User: The target is bacterial thioredoxin: MNVIELTNRTFSKIVAQNALVVVDFWAEWCEPCKSFAKVIEQLAPKYSDVVFGSVDIDREQDLATDFAIRSVPTILILKQQVVVYADSGALTESVLTELIDQAKALDISKLTP
The starting nanobody, numbered sequentially like the target, is: EVQLVESGGGLVQPGGSLRLSCTASGMIDGPNTMGWYRQAPGNQRELAATISSDGDTNYADSVKGRFTISRDKNTVYLQMNSLKPEDTAVYYCHLIRYITGSIIDFYWGQGTQVTVSS

This is the structural model for those sequences.
Amino acid sequence: MNVIELTNRTFSKIVAQNALVVVDFWAEWCEPCKSFAKVIEQLAPKYSDVVFGSVDIDREQDLATDFAIRSVPTILILKQQVVVYADSGALTESVLTELIDQAKALDISKLTP
Amino acid sequence: EVQLVESGGGLVQPGGSLRLSCTASGMIDGPNTMGWYRQAPGNQRELAATISSDGDTNYADSVKGRFTISRDKNTVYLQMNSLKPEDTAVYYCHLIRYITGSIIDFYWGQGTQVTVSS
């Protein structure tokens, strides 16, 4: 299994320990979240160098508040602890692949003014 | 932006009744579901009852037959009868809107306390 559950207690550690983290914020009452979780499960084995995490916003209310989650599913991509992508909506496998590949290529040292 | 305003909580004896209401201030377009979740101290927030814009209802097993949810446009009501101490919780109004087939917006009320105590 390549998708891990993230909690208020584990989130910062996982993000600090891994260069590229993809986070899926979801809720039990969110039907499109379920189909998107399947997309992530299909994609995750193809990226051994990427950590895929899931956050249940009803259980991890502090994380949802910290990231101002107003819609589900919401996807974050963090590279070297910097949020480089944040948006709502279930994505196709091909779109998510493109975003991950773009994040891998991104030079975050150039994001400092 | 939608805001949810709850009312109707309070203190009641076992076997009593309360009626909660929640009004969504703002425009609600398209398919949506309003309802009530509750959270007792030390517990996770859990479903109590929901009602869709089409009138479809859903109830937690623990409240079936005692609670009735109803709706008038942007206002949802929860009639709570035969109340038990186990029903003591903060009750939160919840709204989800289906923005597209892939995006759900959600809103929570501030919560209203219901206390069932002798």
């Amino acid at each position: 299994m390549n998708v891990i559950e993230l909690t208020n207690r584990t989130f910062s550690k996982i993000v600090a320990q891994n260069a590229l983290v993809v986070v899926d914020f979801w809720a039990e009452w969110c039907e499109p979240c379920k189909s998107f979780a399947k997309v992530i499960e299909q994609l995750a084995p193809k990226y051994s160098d990427v950590v895929f995490g899931s956050v249940d916003i009803d259980r991890e209310q502090d994380l949802a508040t910290d990231f101002a989650i107003r819609s589900v599913p919401t996807i974050l991509i963090l590279k070297q602890q910097v949020v480089v992508y944040a948006d709502s909506g279930a994505l196709t496998e091909s779109v998510l692949t493109e975003l991950i590949d773009q994040a891998k290529a991104l030079d975050i040292s150039k994001l400092t003014p | 932006e939608v805001q949810l305003v709850e009312s109707g909580g309070g203190l009641v004896q076992p076997g009593g009744s309360l009626r909660l209401s929640c009004t969504a201030s703002g425009m609600i377009d398209g398919p949506n579901t309003m309802g009530w979740y509750r959270q007792a101290p030390g517990n996770q927030r859990e479903l109590a009852a929901t009602i869709s814009s089409d009138g479809d209802t859903n109830y937690a097993d623990s409240v079936k037959g005692r609670f009735t949810i109803s709706r008038d446009k942007n206002t949802v009501y929860l009639q709570m009868n035969s109340l038990k101490p186990e029903d003591t919780a903060v009750y939160y109004c919840h709204l989800i809107r289906y923005i597209t087939g892939s995006i759900i917006d959600f809103y929570w009320g501030q919560g209203t306390q219901v206390t069932v105590s002798s």

Expert: The structures here are computed, so every effect on binding is a prediction rather than a measurement.

User: What does I104V in the binder's CDR3 loop do?

Expert: It is predicted to boost binding. Like isoleucine, valine rests against target W29, C30 and P32 and forms a backbone hydrogen bond with V72. The contacts do not explain why one carbon fewer helps, but this becomes the best design so far.

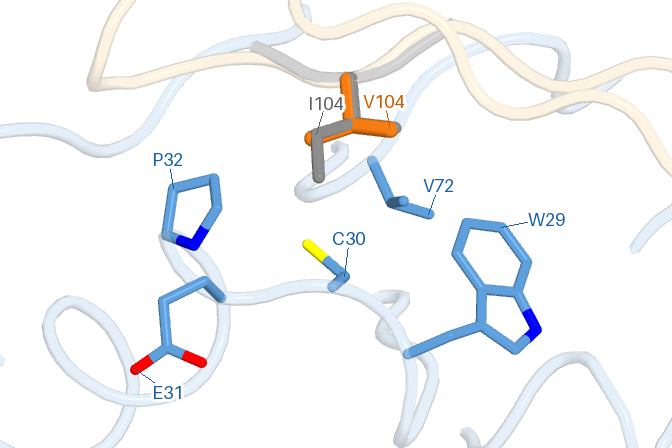
Binder I104V is shown with the old side chain in gray, the new one in orange, and target W29, C30, P32 and V72 in blue. The close-ups each come from a single predicted structure, whose polar contacts are dashed; some don't hold up in repeat predictions, and the text doesn't count them.

User: What about adding I96Y, also in CDR3?

Expert: Computed binding goes down sharply. Binder I96 lies against target W29, whereas the tyrosine design has no reliable placement on the target. The larger ring may not fit there, and I96 stays.

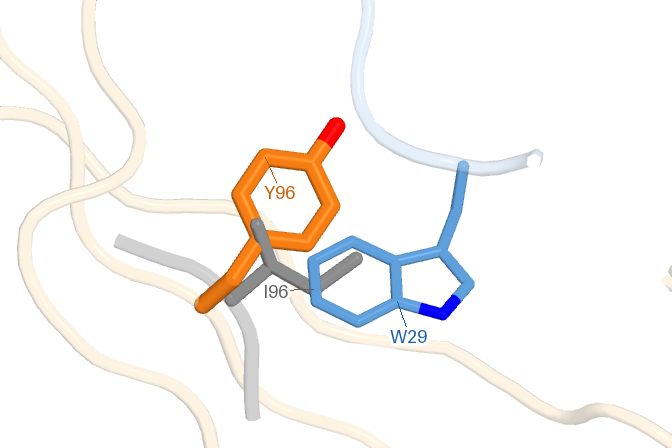
Binder I96Y is shown beside target W29.

User: How does S102K/V104I fare?

Expert: The pair is predicted to be strongly deleterious. Binder S102 and V104 form backbone hydrogen bonds with target A90 and V72, but after the swaps no dependable complex emerges. The starting design docks with I104, which casts suspicion on the long, charged lysine, though undoing the valine probably costs something too. Neither swap is kept.

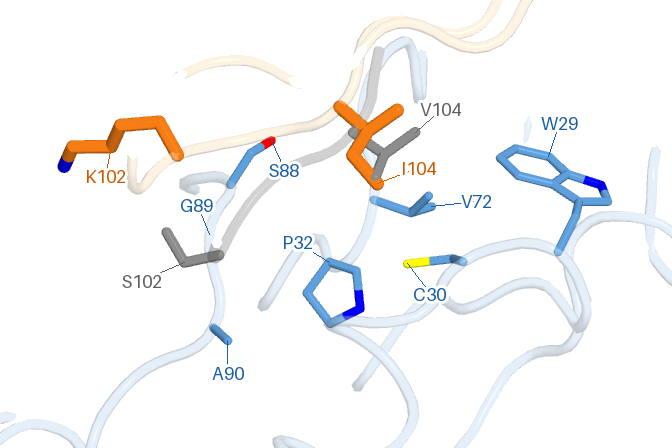
Binder S102K/V104I is overlaid on the earlier pose, near target W29, P32, V72 and A90.

User: And I103F?

Expert: This design is much less likely to bind, by the model. Binder I103 contacts target S71, S88 and G89. With phenylalanine the binder's position is too uncertain to read new contacts, so the cause is unclear, and the swap is dropped.

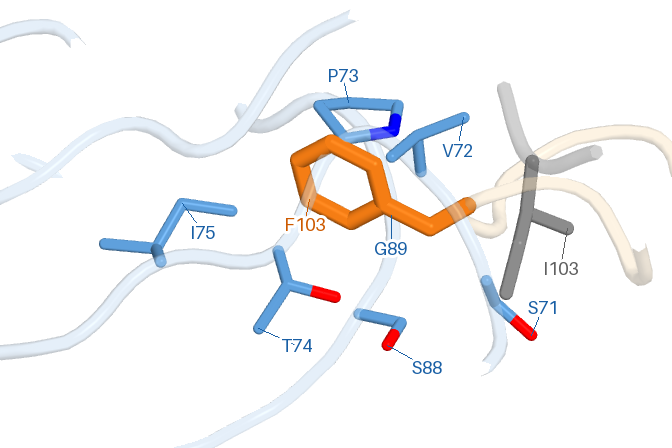
Binder I103F is overlaid on the earlier pose, near target S71, S88 and G89.

User: What happens with F106W, further along CDR3?

Expert: It is predicted to diminish binding. Binder F106 nestles among target W29, I57 and the I69 to V72 loop, with a backbone hydrogen bond to R70. Tryptophan keeps those neighbors but loses that bond, and the hydrogen bond from binder D105 to target S71 becomes a simple contact. Although binder V104 gains packing against target V72, the bigger ring seems to disturb the pairing of the two loops. F106 stays.

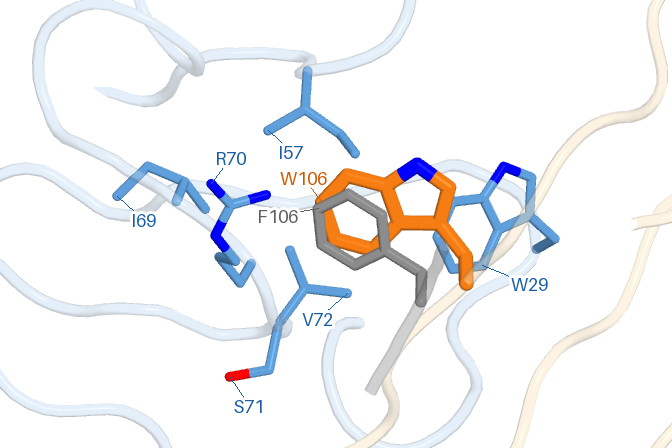
Binder F106W is shown among target W29, I57 and I69 through V72.

User: What about I103Y/Y107E?

Expert: Computed binding goes up, making this the best design so far. Binder Y103 meets target S71, S88 and G89 as isoleucine does. Binder Y107 has no lasting contact, whereas E107 forms a salt bridge with target R70; meanwhile, binder S102 loses its packing against target A90. The charge pairing is a plausible contributor, but neither swap is tested alone. Nor do the contacts explain why tyrosine at 103 is accommodated here when phenylalanine alone fares so poorly.

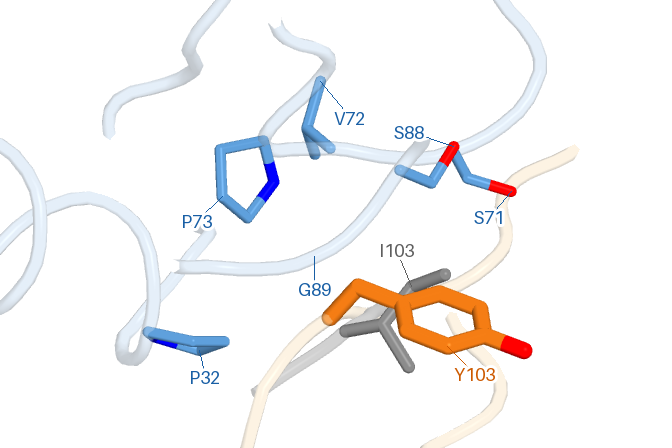
Binder I103Y is shown with target S71, P73, S88 and G89.

User: What does I96L do on that background?

Expert: It is predicted to diminish binding greatly. Leucine still touches target W29, but the binder shifts, separating its V104 from target W29 and breaking the bridge between its E107 and target R70. Leucine differs from isoleucine only in where it branches, so shape appears to matter here beyond hydrophobicity. I96 is retained.

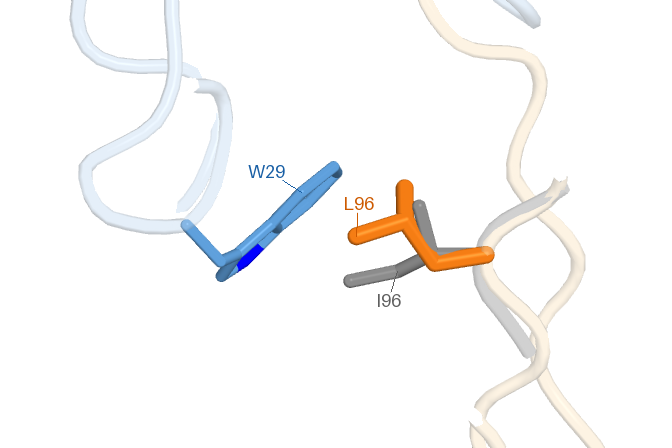
Binder I96L is shown next to target W29.

User: And G101D, in CDR3?

Expert: This swap is predicted to be beneficial and joins the best design so far. Glycine and aspartate both only graze target P32, so direct contacts do not account for the gain. Replacing a flexible glycine might steady the loop, or the negative charge might help at a distance.

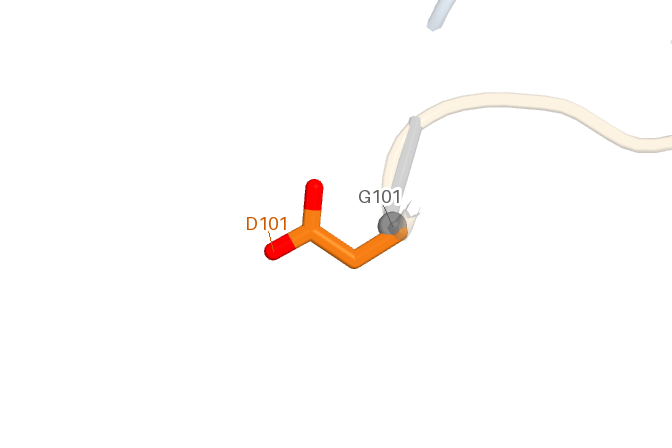
Binder G101D is shown with no target residue close enough to draw.

User: How about S102N?

Expert: It is predicted to be neutral. Asparagine preserves the contact with target G89 and the backbone hydrogen bond with A90, which needs no particular side chain. Packing against A90 disappears, while binder W108 picks up target W29. S102 is kept.

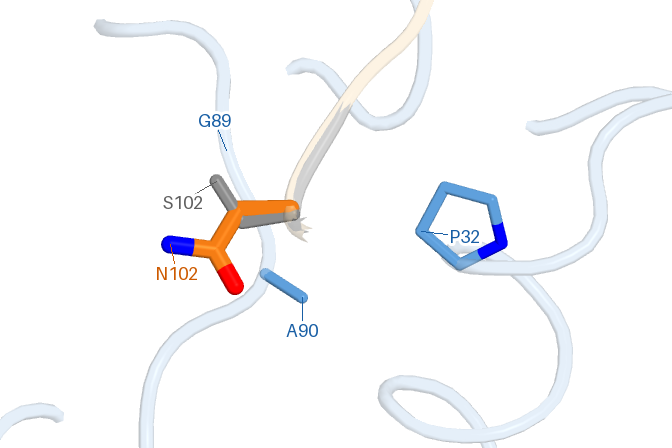
Binder S102N is shown with target P32, G89 and A90.

User: What does Y103M change?

Expert: Computed binding stays about level. Methionine holds on to target S88 and G89 but not S71, and binder S102 slips off target G89. In the framework, binder Q44 gains a hydrogen bond to target R59 as binder R45 loses one to target Q61. An aromatic ring seems dispensable at 103, though Y103 remains.

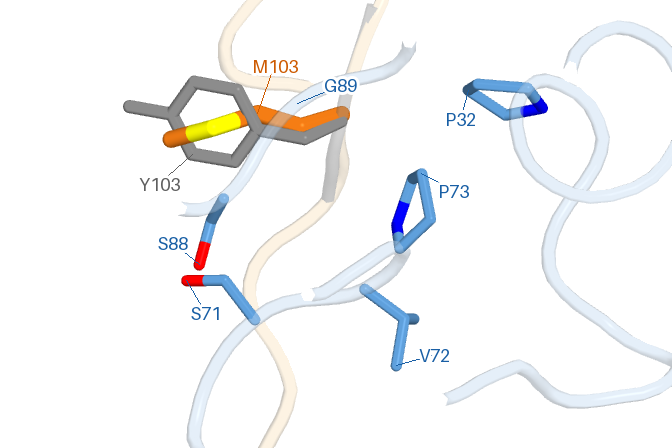
Binder Y103M is shown with target S71, S88 and G89.

User: What about I96N?

Expert: The design is less likely to bind, by the model. Asparagine still reaches target W29, and binder Y98 gains contact with target P32, but a salt bridge from binder E1 to target R70 is lost. A polar amide is probably a poorer partner for the tryptophan ring than isoleucine, which stays.

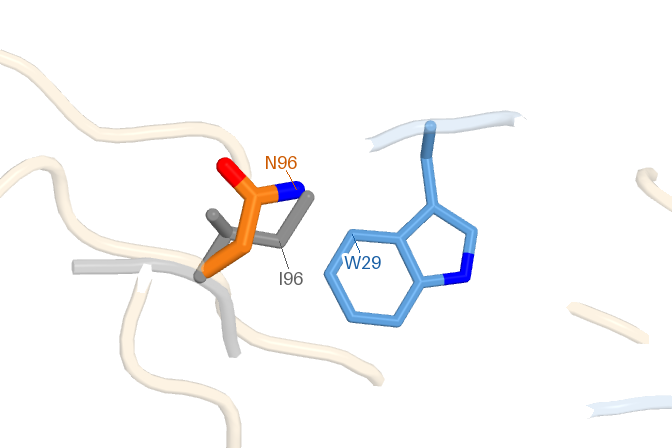
Binder I96N is shown alongside target W29.

User: And V104W?

Expert: Computed binding falls. Tryptophan retains valine's contacts with target W29, C30, P32 and V72 and adds E31, while binder S102 loses contact with target G89. Since valine also outperforms isoleucine, this spot seems to prefer a compact side chain to one that touches more. V104 is kept.

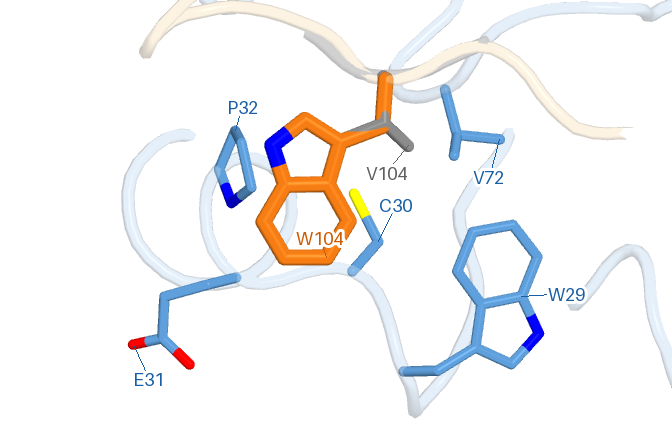
Binder V104W is shown with target W29 through P32 and V72.

User: How does F106I do?

Expert: It is predicted to be highly deleterious and is discarded. Isoleucine keeps the backbone bond with target R70 but no longer reaches I57 or I69, suggesting that it underfills the pocket. Binder Y37 also leaves target W29, and binder E1 loses its bridge to target R70. New hydrogen bonds from binder Q44 and R45 to target R59 and Q61 apparently cannot compensate.

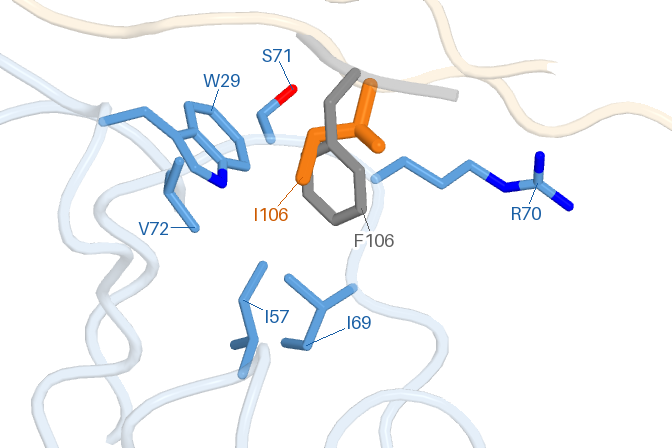
Binder F106I is shown among target W29, I57, I69 and R70.

User: What happens with D101E?

Expert: Predicted binding is essentially unchanged. Glutamate, like aspartate, only brushes target P32. Both are acidic and both restrict the backbone more than glycine, so either explanation for this position remains open. D101 stays.

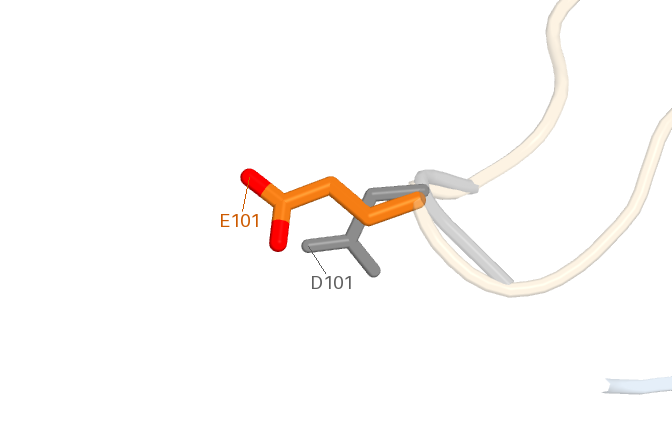
Binder D101E is shown with no target residue in drawing range.

User: And D105E?

Expert: The swap is predicted to be neutral. Binder D105 hydrogen-bonds to target S71, whereas the longer glutamate merely skims R70 and S71. That bond therefore looks nonessential, at least while the charge is preserved. D105 is retained.

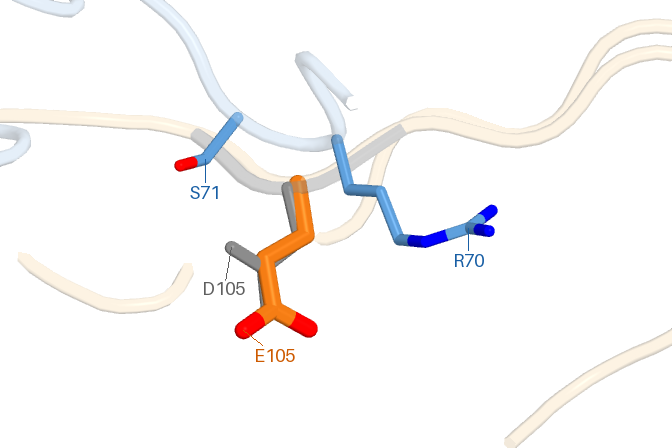
Binder D105E is shown beside target R70 and S71.

User: What does F106Y do?

Expert: By the model, this design is about as likely to bind as the best design so far. Tyrosine keeps phenylalanine's contacts, including the backbone bond with target R70, and adds a hydrogen bond to the backbone of I69. The bridge from binder E1 to target R70 is lost, perhaps offsetting that gain. F106 stays.

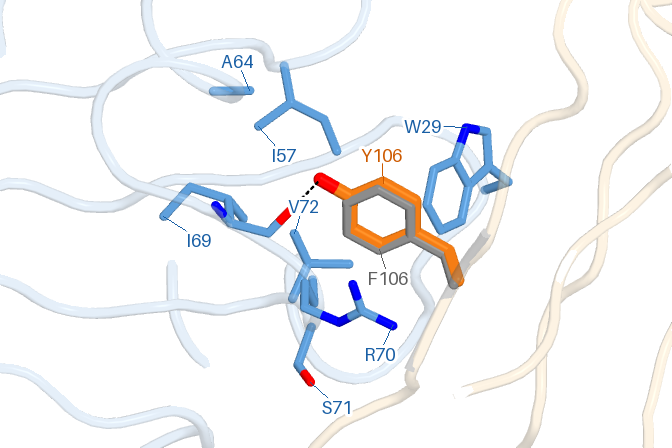
Binder F106Y is shown among target W29, I57, A64, I69 and R70.

User: How about S102Y/F106D?

Expert: Computed binding drops steeply, and neither swap is kept. Binder S102 sits against target G89 and A90, and binder F106 against target W29, I57 and I69, but the new design has no trustworthy bound arrangement. Burying aspartate among hydrophobic residues is likely costly, though its effect cannot be separated from the tyrosine's.

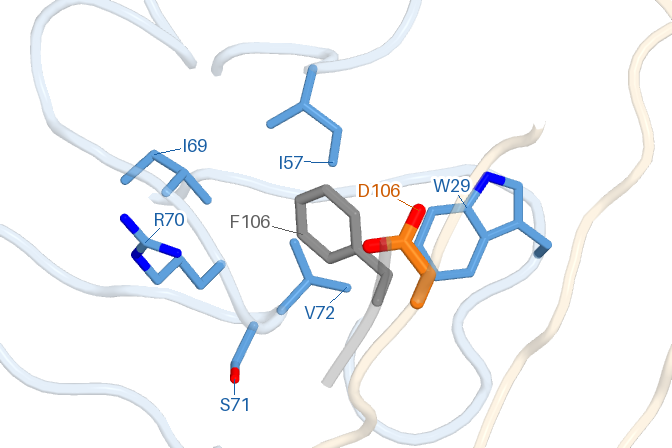
Binder F106D is shown with target W29, I57, I69 and V72.

User: What about Y103S/D105S?

Expert: Together they are predicted to diminish binding. Binder position 103 trades its packing against target S71, S88 and G89 for glancing contacts, and position 105 loses its hydrogen bond to target S71. The serines may be too short to engage this surface, but either swap could be responsible. Both are dropped.

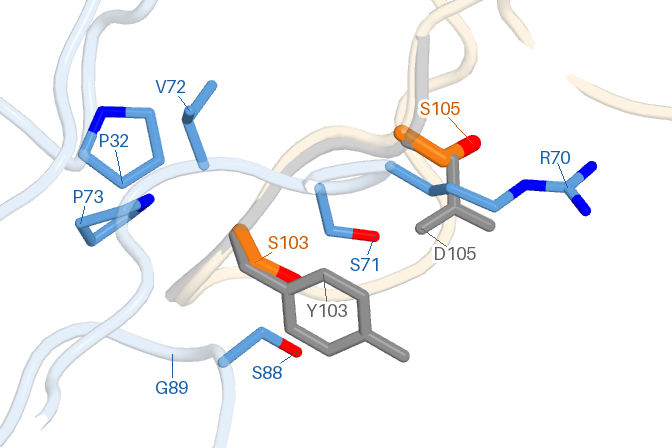
Binder Y103S/D105S is shown with target R70, S71, S88 and G89.

User: And H94M, at the base of CDR3?

Expert: It is predicted to be deleterious. Histidine lies against target W29, while methionine makes no consistent target contact, and binder Y103 also loses touch with target S88. A flat ring may suit the tryptophan better than a flexible chain does, and H94 stays.

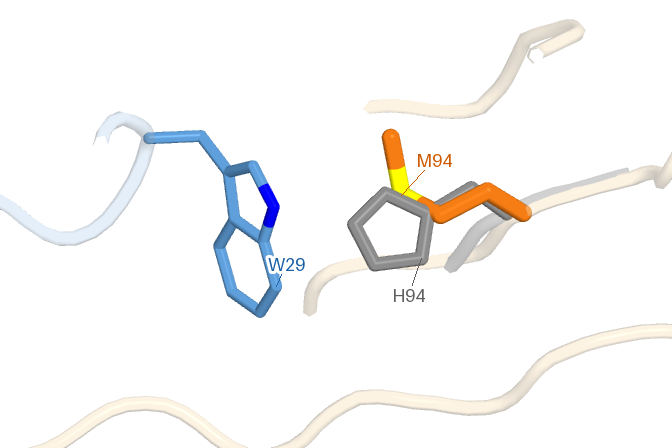
Binder H94M is shown near target W29.

User: Which design is best overall?

Expert: The one carrying G101D/I103Y/I104V/Y107E, which has a confidently modeled interface and far better predicted binding than the start: EVQLVESGGGLVQPGGSLRLSCTASGMIDGPNTMGWYRQAPGNQRELAATISSDGDTNYADSVKGRFTISRDKNTVYLQMNSLKPEDTAVYYCHLIRYITDSYVDFEWGQGTQVTVSS

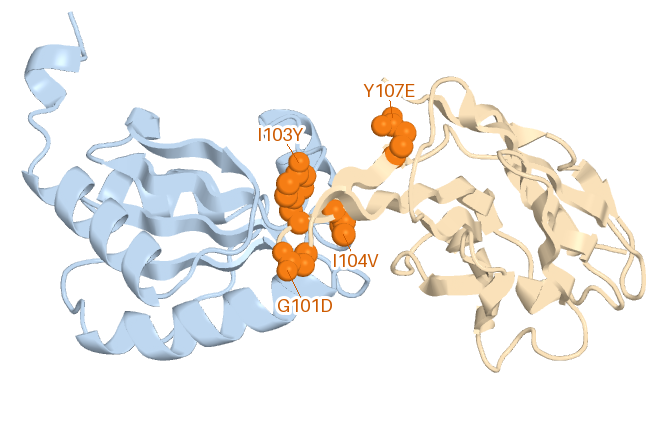
The final complex is shown with the target in pale blue, the binder in pale orange and the changed side chains as orange spheres.

User: What does this target want from a binder?

Expert: The predictions favor a CDR3 whose backbone at 102, 104 and 106 hydrogen-bonds to target A90, V72 and R70, respectively, while binder Y37, H94 and I96 gather around target W29. On the binder, they favor phenylalanine or tyrosine at 106 to reach target I57 and I69, compact valine at 104, isoleucine at 96 and histidine at 94.

There is more latitude nearby: tyrosine or methionine at 103, serine or asparagine at 102, and either acidic residue at 101 and 105. Target R70 appears to welcome an acidic partner, although in the final complex that partner is binder E1 rather than E107.

The predictions argue against tyrosine, leucine or asparagine at 96, methionine at 94, extra bulk at 104, tryptophan or isoleucine at 106, and I103F alone. Lysine or tyrosine at 102, aspartate at 106 and serines at 103 and 105 also look risky, though that evidence comes only from paired swaps.